The target is a short chain dehydrogenase from Bacteroidota.

Target sequence: MRKVALITGSAKRIGRAVALHLAQSGWDLALHFHHSETAAAELKKELKHINSRGTYRLFQADLNHVPDVESLISNVISVFAGLDLLVNNASVFQPGTIQDTSSMLLQRNLQVNFIAPFILTREFAIHADNGVIVNLVDTRVRKNSFSHAAYSLSKKVLWELTQMSAVELAPAFRVNAIAPGAVLPPEGKDETYLNTLAESTPLKEPAGLKPVLQSLSYILENENLTGQVLFCDSGEQLL

Starting minibinder, our first template: MVTKKEIDDLYREWKAVLNAFEALARETLGDKGLQVFDVLSQMEGPAADELKRLEAEAEKIAEQLRFMEREYDRQQ

Predicted starting complex, target first:
Amino acid sequence: MRKVALITGSAKRIGRAVALHLAQSGWDLALHFHHSETAAAELKKELKHINSRGTYRLFQADLNHVPDVESLISNVISVFAGLDLLVNNASVFQPGTIQDTSSMLLQRNLQVNFIAPFILTREFAIHADNGVIVNLVDTRVRKNSFSHAAYSLSKKVLWELTQMSAVELAPAFRVNAIAPGAVLPPEGKDETYLNTLAESTPLKEPAGLKPVLQSLSYILENENLTGQVLFCDSGEQLL
Amino acid sequence: MVTKKEIDDLYREWKAVLNAFEALARETLGDKGLQVFDVLSQMEGPAADELKRLEAEAEKIAEQLRFMEREYDRQQ
């Protein structure tokens, strides 16, 4: 039986790269998206080209909407007859100090970045006998940034959830996190922009997508690894 | 080279877009404006279209700020 992965926010950026990587490794994929239906459909076509033996299905869900989040795991399992890997990748980012953060923004950051992963973790543990969970956090979870308070707090509690769920759900589940640095340039910039940012890191190399994918493979292969965060950031978190 | 002024100008732009979004959410949903992100994908009509546009604009500016802040910090 082919193993099944659910990837939240699969249509773009890190989620897309994870999907391509897992398809090359022989996984069937549940591809979550919210707004990016065209990008998700294009990803599905690309996955069939890369590995025509796999089954790739799209799952639309709004992670701001609790009923959608509560039903997502059971919907995936009903289609694939199982689930082996959950990648909590979907994320929102908003700037703002504590004083500038509205209640709406605070709730949105917590809902997408923490509450949805919490609910998906819960539902996975209820509906499956075993599994692996990988949470995408942020290289800055060890810092106390003032310029994006809600985002930073949401990723810090996701890191705490990683540790708590690793203990509670063992031995049936292993739960780990990946903390990327700057892996893709923003819209309107190219790879040279990432090289410029890398000059300030200890390794002076762009983090890029490859270390994130290598860390995911390492988590999947190393059955001794649970409750850990792998920083794929060229050492950025140490500064 | 990213300057503090460029970051501050873009932050003000983000804040203006966000304020417009939240004002429209309260106008459209009244007391339920705090739950706008829960229901926005299911809303239809001109107000919903404008809310979605403002949300997308705020997200785009936020992503620019995220990278500019990194670059500014690197230069220090």

Every structure and binding outcome here is a computed prediction, not a measurement.

## Arg66→Trp and Arg70→Tyr

Which way does predicted binding move with Arg66→Trp and Arg70→Tyr, in the binder's third helix? Nowhere; it stays about flat. Trp66 still rests on the target's Phe93 but gives up a salt bridge to Asp138 and a hydrogen bond to Tyr151. Tyr70 trades a salt bridge with target Glu236 for a hydrogen bond and packing. New contacts may offset the lost ones, and the template stays.

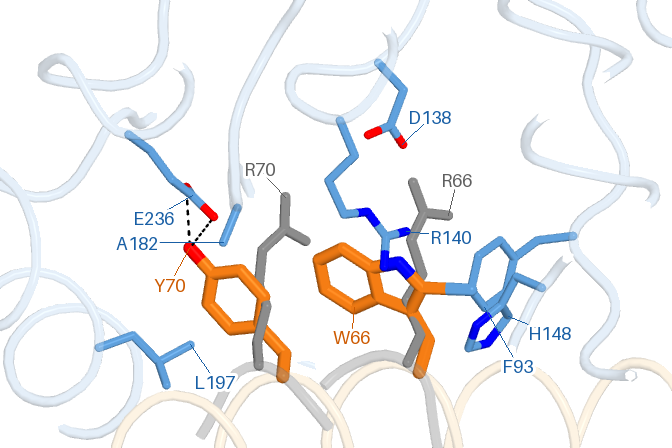
Arg66→Trp and Arg70→Tyr near target Phe93, Asp138 and Glu236, with old side chains gray, new ones orange and target residues blue. Only one of the repeated predictions is pictured each time, with dashes for its possible hydrogen bonds; a bond that most other predictions lack is treated as absent in the text.

## Glu22→Trp

Does Glu22→Trp, in the first helix, do anything to predicted binding? Yes, it weakens it greatly. Glu22 hydrogen-bonds to the target's Ser102 and lies against Met104. The mutant cannot be placed reliably, so we can only infer that a bulky ring is a poor substitute for that hydrogen-bond acceptor. We keep Glu22.

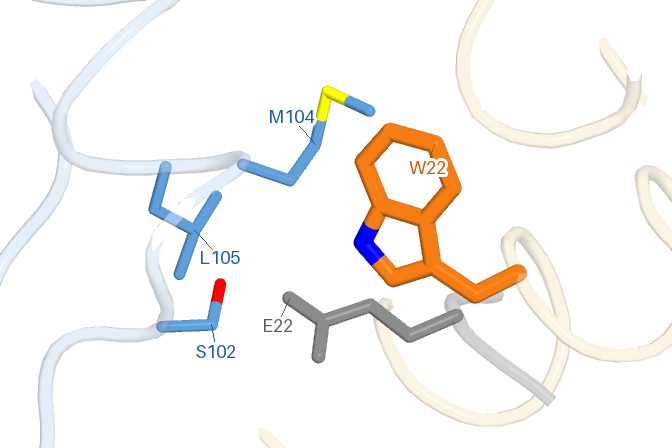
Glu22→Trp beside target Ser102, Met104 and Leu105.

## Glu22→Ile and Glu59→Lys

What are Glu22→Ile and Glu59→Lys expected to do to binding? Diminish it sharply. No dependable pose emerges, but isoleucine cannot hydrogen-bond to target Ser102, and lysine puts a positive charge where the third helix had a salt bridge to target Arg108. Either could be responsible, and neither is kept.

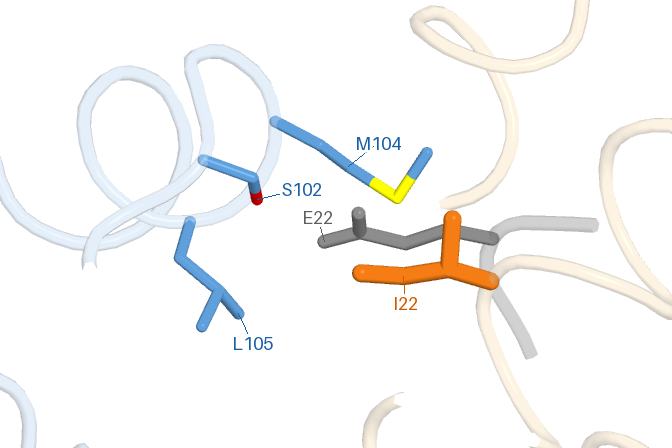
Glu22→Ile beside target Ser102, Met104 and Leu105.

## Arg66→Phe

Does the Arg66→Phe mutant improve modelled binding? No, it is neither better nor worse. The ring packs against the target's Phe93 and Arg140, perhaps making up for arginine's lost bonds to Asp138 and Tyr151. The template is unchanged.

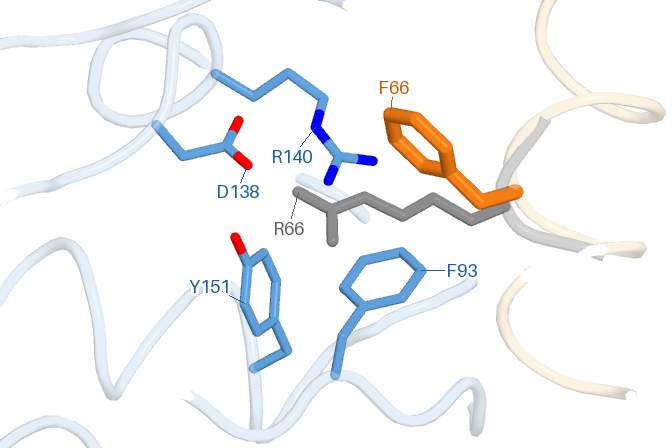
Arg66→Phe among target Phe93, Asp138, Arg140 and Tyr151.

## Phe37→Arg and Glu69→Tyr

Is Phe37→Arg with Glu69→Tyr a gain, a loss or neutral for binding? A predicted loss. Phe37, in the second helix, lies against target Asn64, Met104 and Arg108, while Glu69, in the third, hydrogen-bonds to target Ser147. Arg108 might repel the new arginine, but the pose is uncertain and this mutant cannot separate the two mutations. We set it aside.

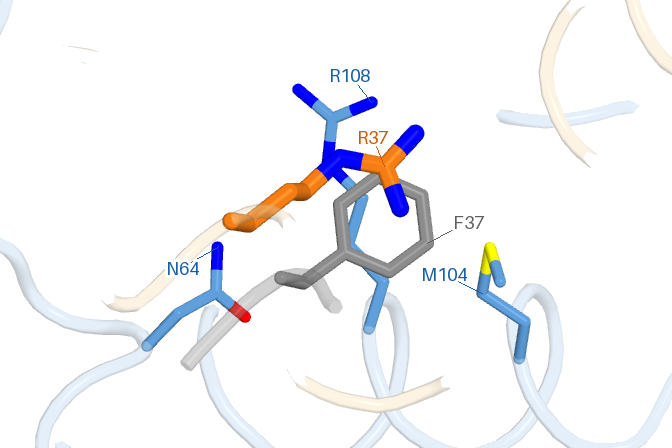
Phe37→Arg near target Asn64, Met104 and Arg108.

## Gly33→Ala and Asp38→Glu

How would you describe the impact of Gly33→Ala and Asp38→Glu on binding? Positive, by the prediction. Binder position 33, in a loop, only grazes target Met104 before and after. In the second helix, the longer Glu38 packs against target Asn64 in place of hydrogen bonding to His65, and the binder's Leu34 now meets target Ser103. Better local packing may be the reason, though neither mutation can claim it alone. This mutant becomes the template.

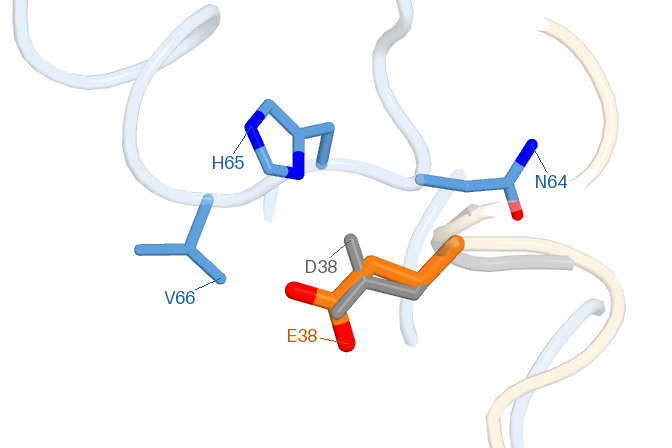
Asp38→Glu beside target Asn64, His65 and Val66.

## Glu63→Asn

In which direction does Glu63→Asn move computed binding? Neither; it holds about level. In the template, this third-helix glutamate touches the target's Pro186, whereas the shorter asparagine finds no lasting partner. That contact seems to count for little, and Glu63 stays.

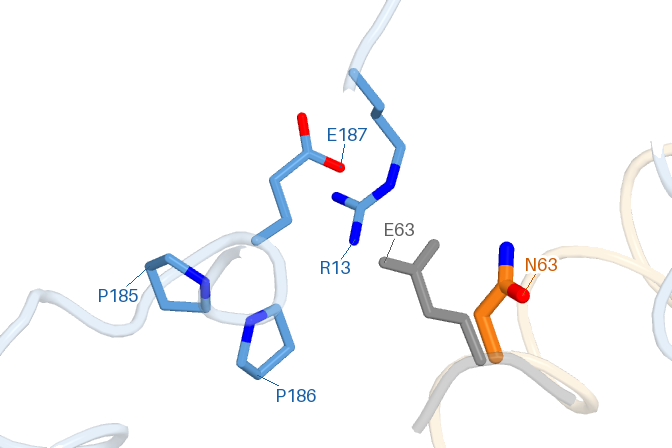
Glu63→Asn near target Arg13, Pro185 and Pro186.

## Arg66→Tyr and Arg70→Phe

Do Arg66→Tyr and Arg70→Phe change predicted binding at all? Not really. The salt bridges to target Asp138 and Glu236 disappear, while Tyr66 leans on target Phe93 and Arg140, and Phe70 on target Leu197 and Glu236. Packing apparently serves about as well as charge pairing here. We keep the template.

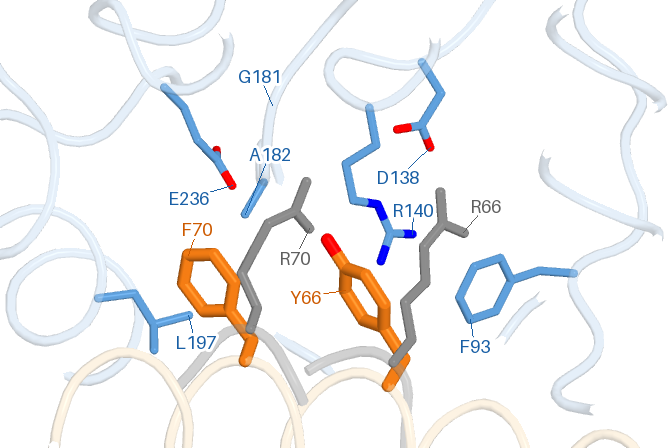
Arg66→Tyr and Arg70→Phe among target Phe93, Arg140, Leu197 and Glu236.

## Lys15→Asp and Arg66→Ile

What are Lys15→Asp and Arg66→Ile likely to do to binding? The prediction is a steep drop. Lys15, in the first helix, forms a salt bridge with target Asp100, so aspartate would set like charges together. Since position 66 has tolerated other side chains, suspicion falls on Asp15, but isoleucine is untested alone and there is no trustworthy pose to inspect. Both mutations are dropped.

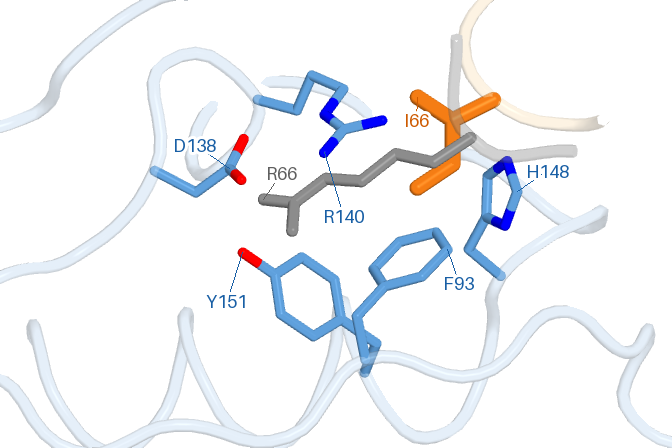
Arg66→Ile near target Phe93, Asp138 and Tyr151.

## Ala62→Val

Is Ala62→Val an improvement in modelled binding? No, a regression. Ala62, in the third helix, nestles against the target's Phe93, Gln94 and Pro95. Valine loses the Gln94 contact, and the binder also loses bonds from Trp14 to target Gln94, Lys15 to target Asp100 and Glu71 to target Tyr193. The branched side chain may crowd a tight spot and shift the binder. Alanine stays.

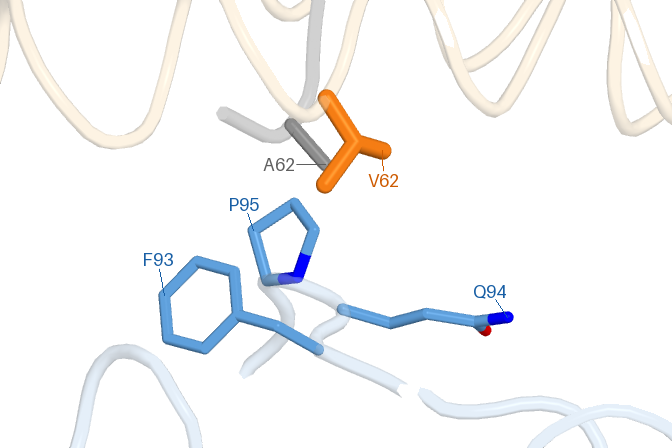
Ala62→Val against target Phe93, Gln94 and Pro95.

## Glu59→Gln and Ala62→Phe

Would you call Glu59→Gln with Ala62→Phe a gain, a loss or neutral? A large loss in predicted binding. Glutamine lacks the charge for the salt bridge to target Arg108, and phenylalanine is bulkier still than valine. Both are plausible causes, though the modelled complex is too uncertain to show either. The template stands.

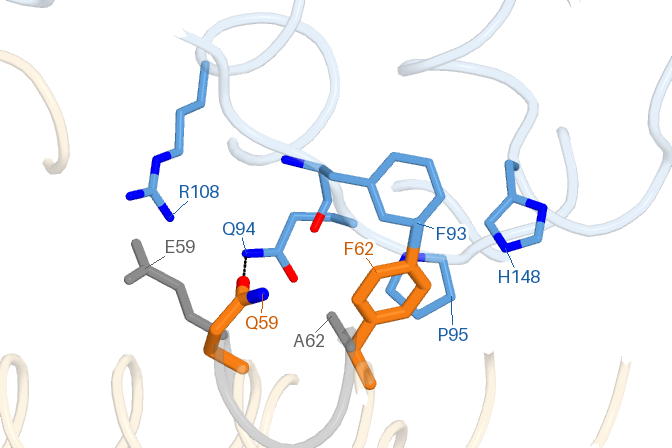
Glu59→Gln and Ala62→Phe near target Phe93, Gln94, Pro95 and Arg108.

## Glu22→Lys and Phe67→Tyr

What impact do Glu22→Lys and Phe67→Tyr have on computed binding? A strongly negative one. Lysine replaces the acid that bonds to target Ser102, and tyrosine adds a hydroxyl to a third-helix ring lying against target Pro186, Tyr193 and Leu197. No convincing pose is found. The result echoes the earlier Glu22 mutants, but Tyr67 may contribute, and we keep neither.

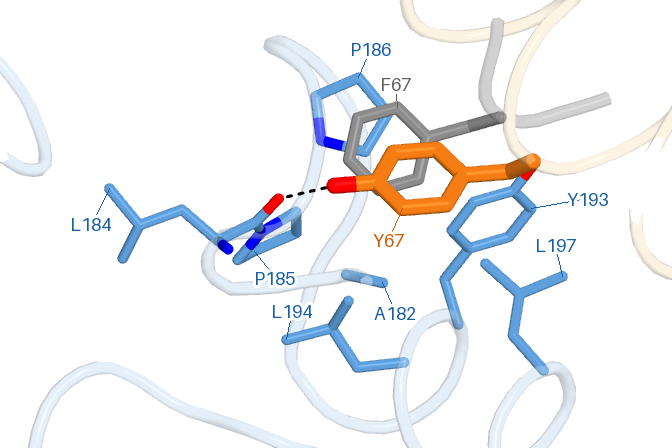
Phe67→Tyr among target Pro185, Pro186, Tyr193 and Leu197.

## Phe37→Tyr and Arg74→Ala

Where does predicted binding go with Phe37→Tyr and Arg74→Ala? Upward. Tyr37 keeps a ring against target Met104 and Arg108 but leaves Asn64. Near the end of the third helix, Ala74 gives up arginine's contacts with target Thr196 and Leu197 and merely brushes Ser200. These contacts do not explain the gain. Both mutations enter the template.

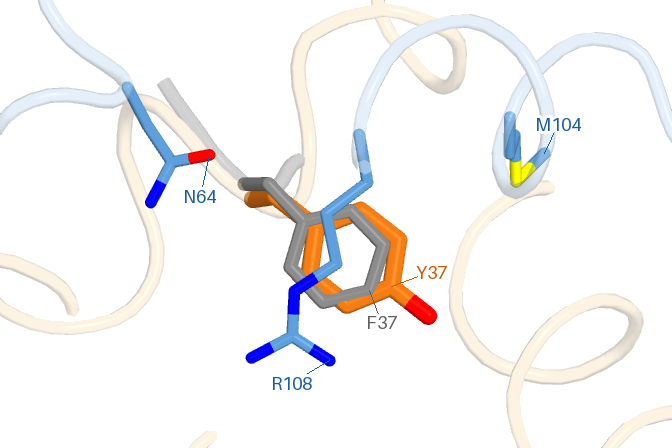
Phe37→Tyr beside target Asn64, Met104 and Arg108.

## Arg66→Leu and Arg70→Ile

Do Arg66→Leu and Arg70→Ile make any difference to binding? Not really; the prediction is neutral. Leu66 retains contact with target Phe93, and Ile70 with target Leu197, while the bonds to Asp138, Tyr151 and Glu236 vanish. Neither charge nor an aromatic ring seems essential at these positions. The template keeps its arginines.

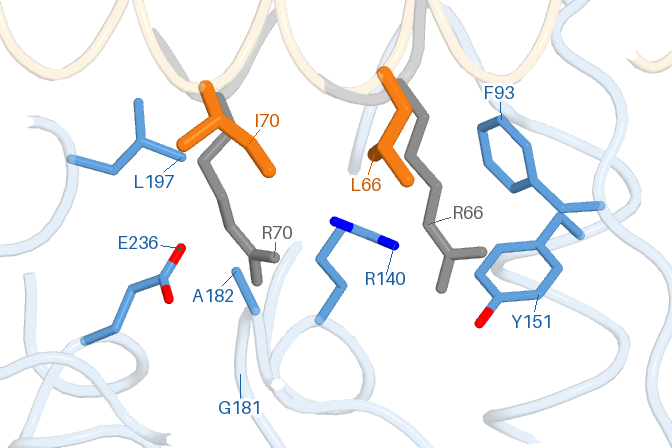
Arg66→Leu and Arg70→Ile near target Phe93, Tyr151, Leu197 and Glu236.

## Glu59→Asp

What should we expect Glu59→Asp to do to binding? Enhance it, the prediction says. The shorter acid preserves the salt bridge to target Arg108 and adds a hydrogen bond to Gln94. Elsewhere, the binder's Leu18 reaches target Leu105 and Glu38 gains a backbone hydrogen bond with target His65, although some first-helix contacts go. The same charge on a shorter arm probably fits better, and Asp59 joins the template.

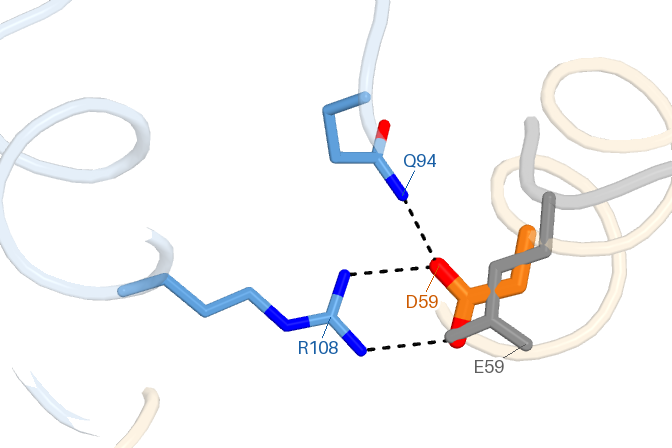
Glu59→Asp with target Gln94 and Arg108.

## Glu38→Gly and Glu69→Tyr

Does Glu38→Gly with Glu69→Tyr represent an improvement in binding? Yes, a predicted improvement. Gly38 keeps the backbone hydrogen bond with target His65. Tyr69 exchanges a hydrogen bond to target Ser147 for packing across Phe93, Pro95 and Ser147, while the binder's Arg66 and Phe67 lose hydrogen bonds. The ring's broader contact is a plausible cause, but it is not isolated, and Tyr69 also appeared in the poorer mutant carrying Arg37. Both mutations are kept.

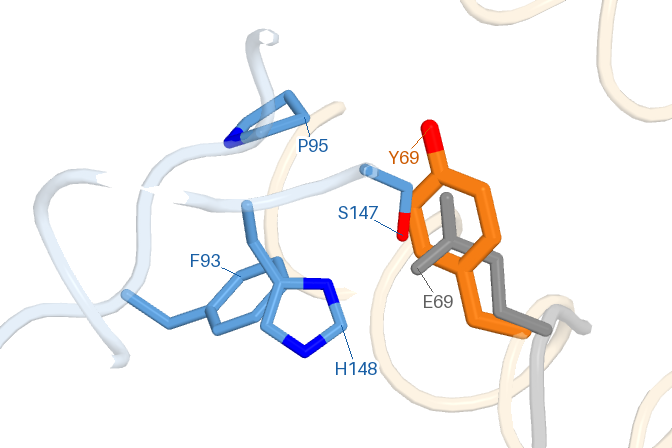
Glu69→Tyr beside target Phe93, Pro95, Ser147 and His148.

## The resulting design

The best design overall carries Gly33→Ala, Phe37→Tyr, Asp38→Gly, Glu59→Asp, Glu69→Tyr and Arg74→Ala. Its predicted binding is far better than the starting design's, and its interface is modelled with confidence.

Final sequence: MVTKKEIDDLYREWKAVLNAFEALARETLGDKALQVYGVLSQMEGPAADELKRLEAEADKIAEQLRFMYREYDAQQ

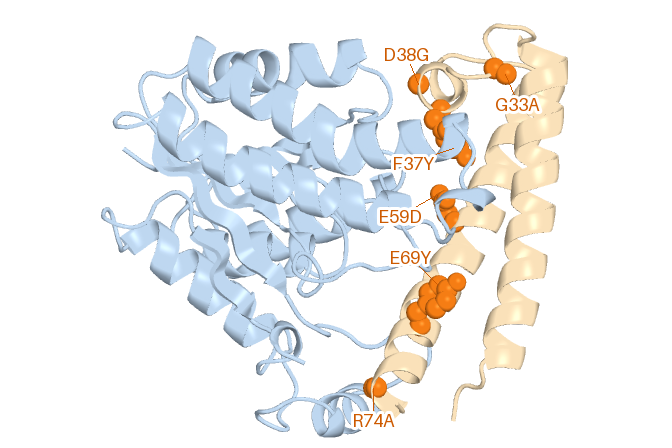
The whole final complex, with the target pale blue, the binder pale orange and side chains that differ from the start as orange spheres.

## What does this target want from a binder?

The predictions favor close packing around the target's Phe93, Gln94 and Pro95, supplied by the binder's Tyr11, Trp14, Ala62, Leu65 and Tyr69. Position 62 does best small, since even valine is costly. They also favor an acid at binder position 59 facing target Arg108, with aspartate ahead of glutamate.

Along the target's Asp100, Ser102 and Met104, the favored designs keep Lys15, Glu22 and an aromatic ring at 37, and they hold Phe67 against target Pro186 and Tyr193. The evidence for positions 15, 37 and 67 comes only from paired mutations, as does that for Ala33, Gly38, Tyr69 and Ala74. Binder positions 66 and 70 accept several aromatic or aliphatic side chains, and 63 accepts asparagine, all without predicted benefit.

The predictions argue most directly against adding bulk at 62 or replacing Glu22 and, more tentatively, against reversing the charge at 15, removing the acid at 59 or putting a positive charge at 37.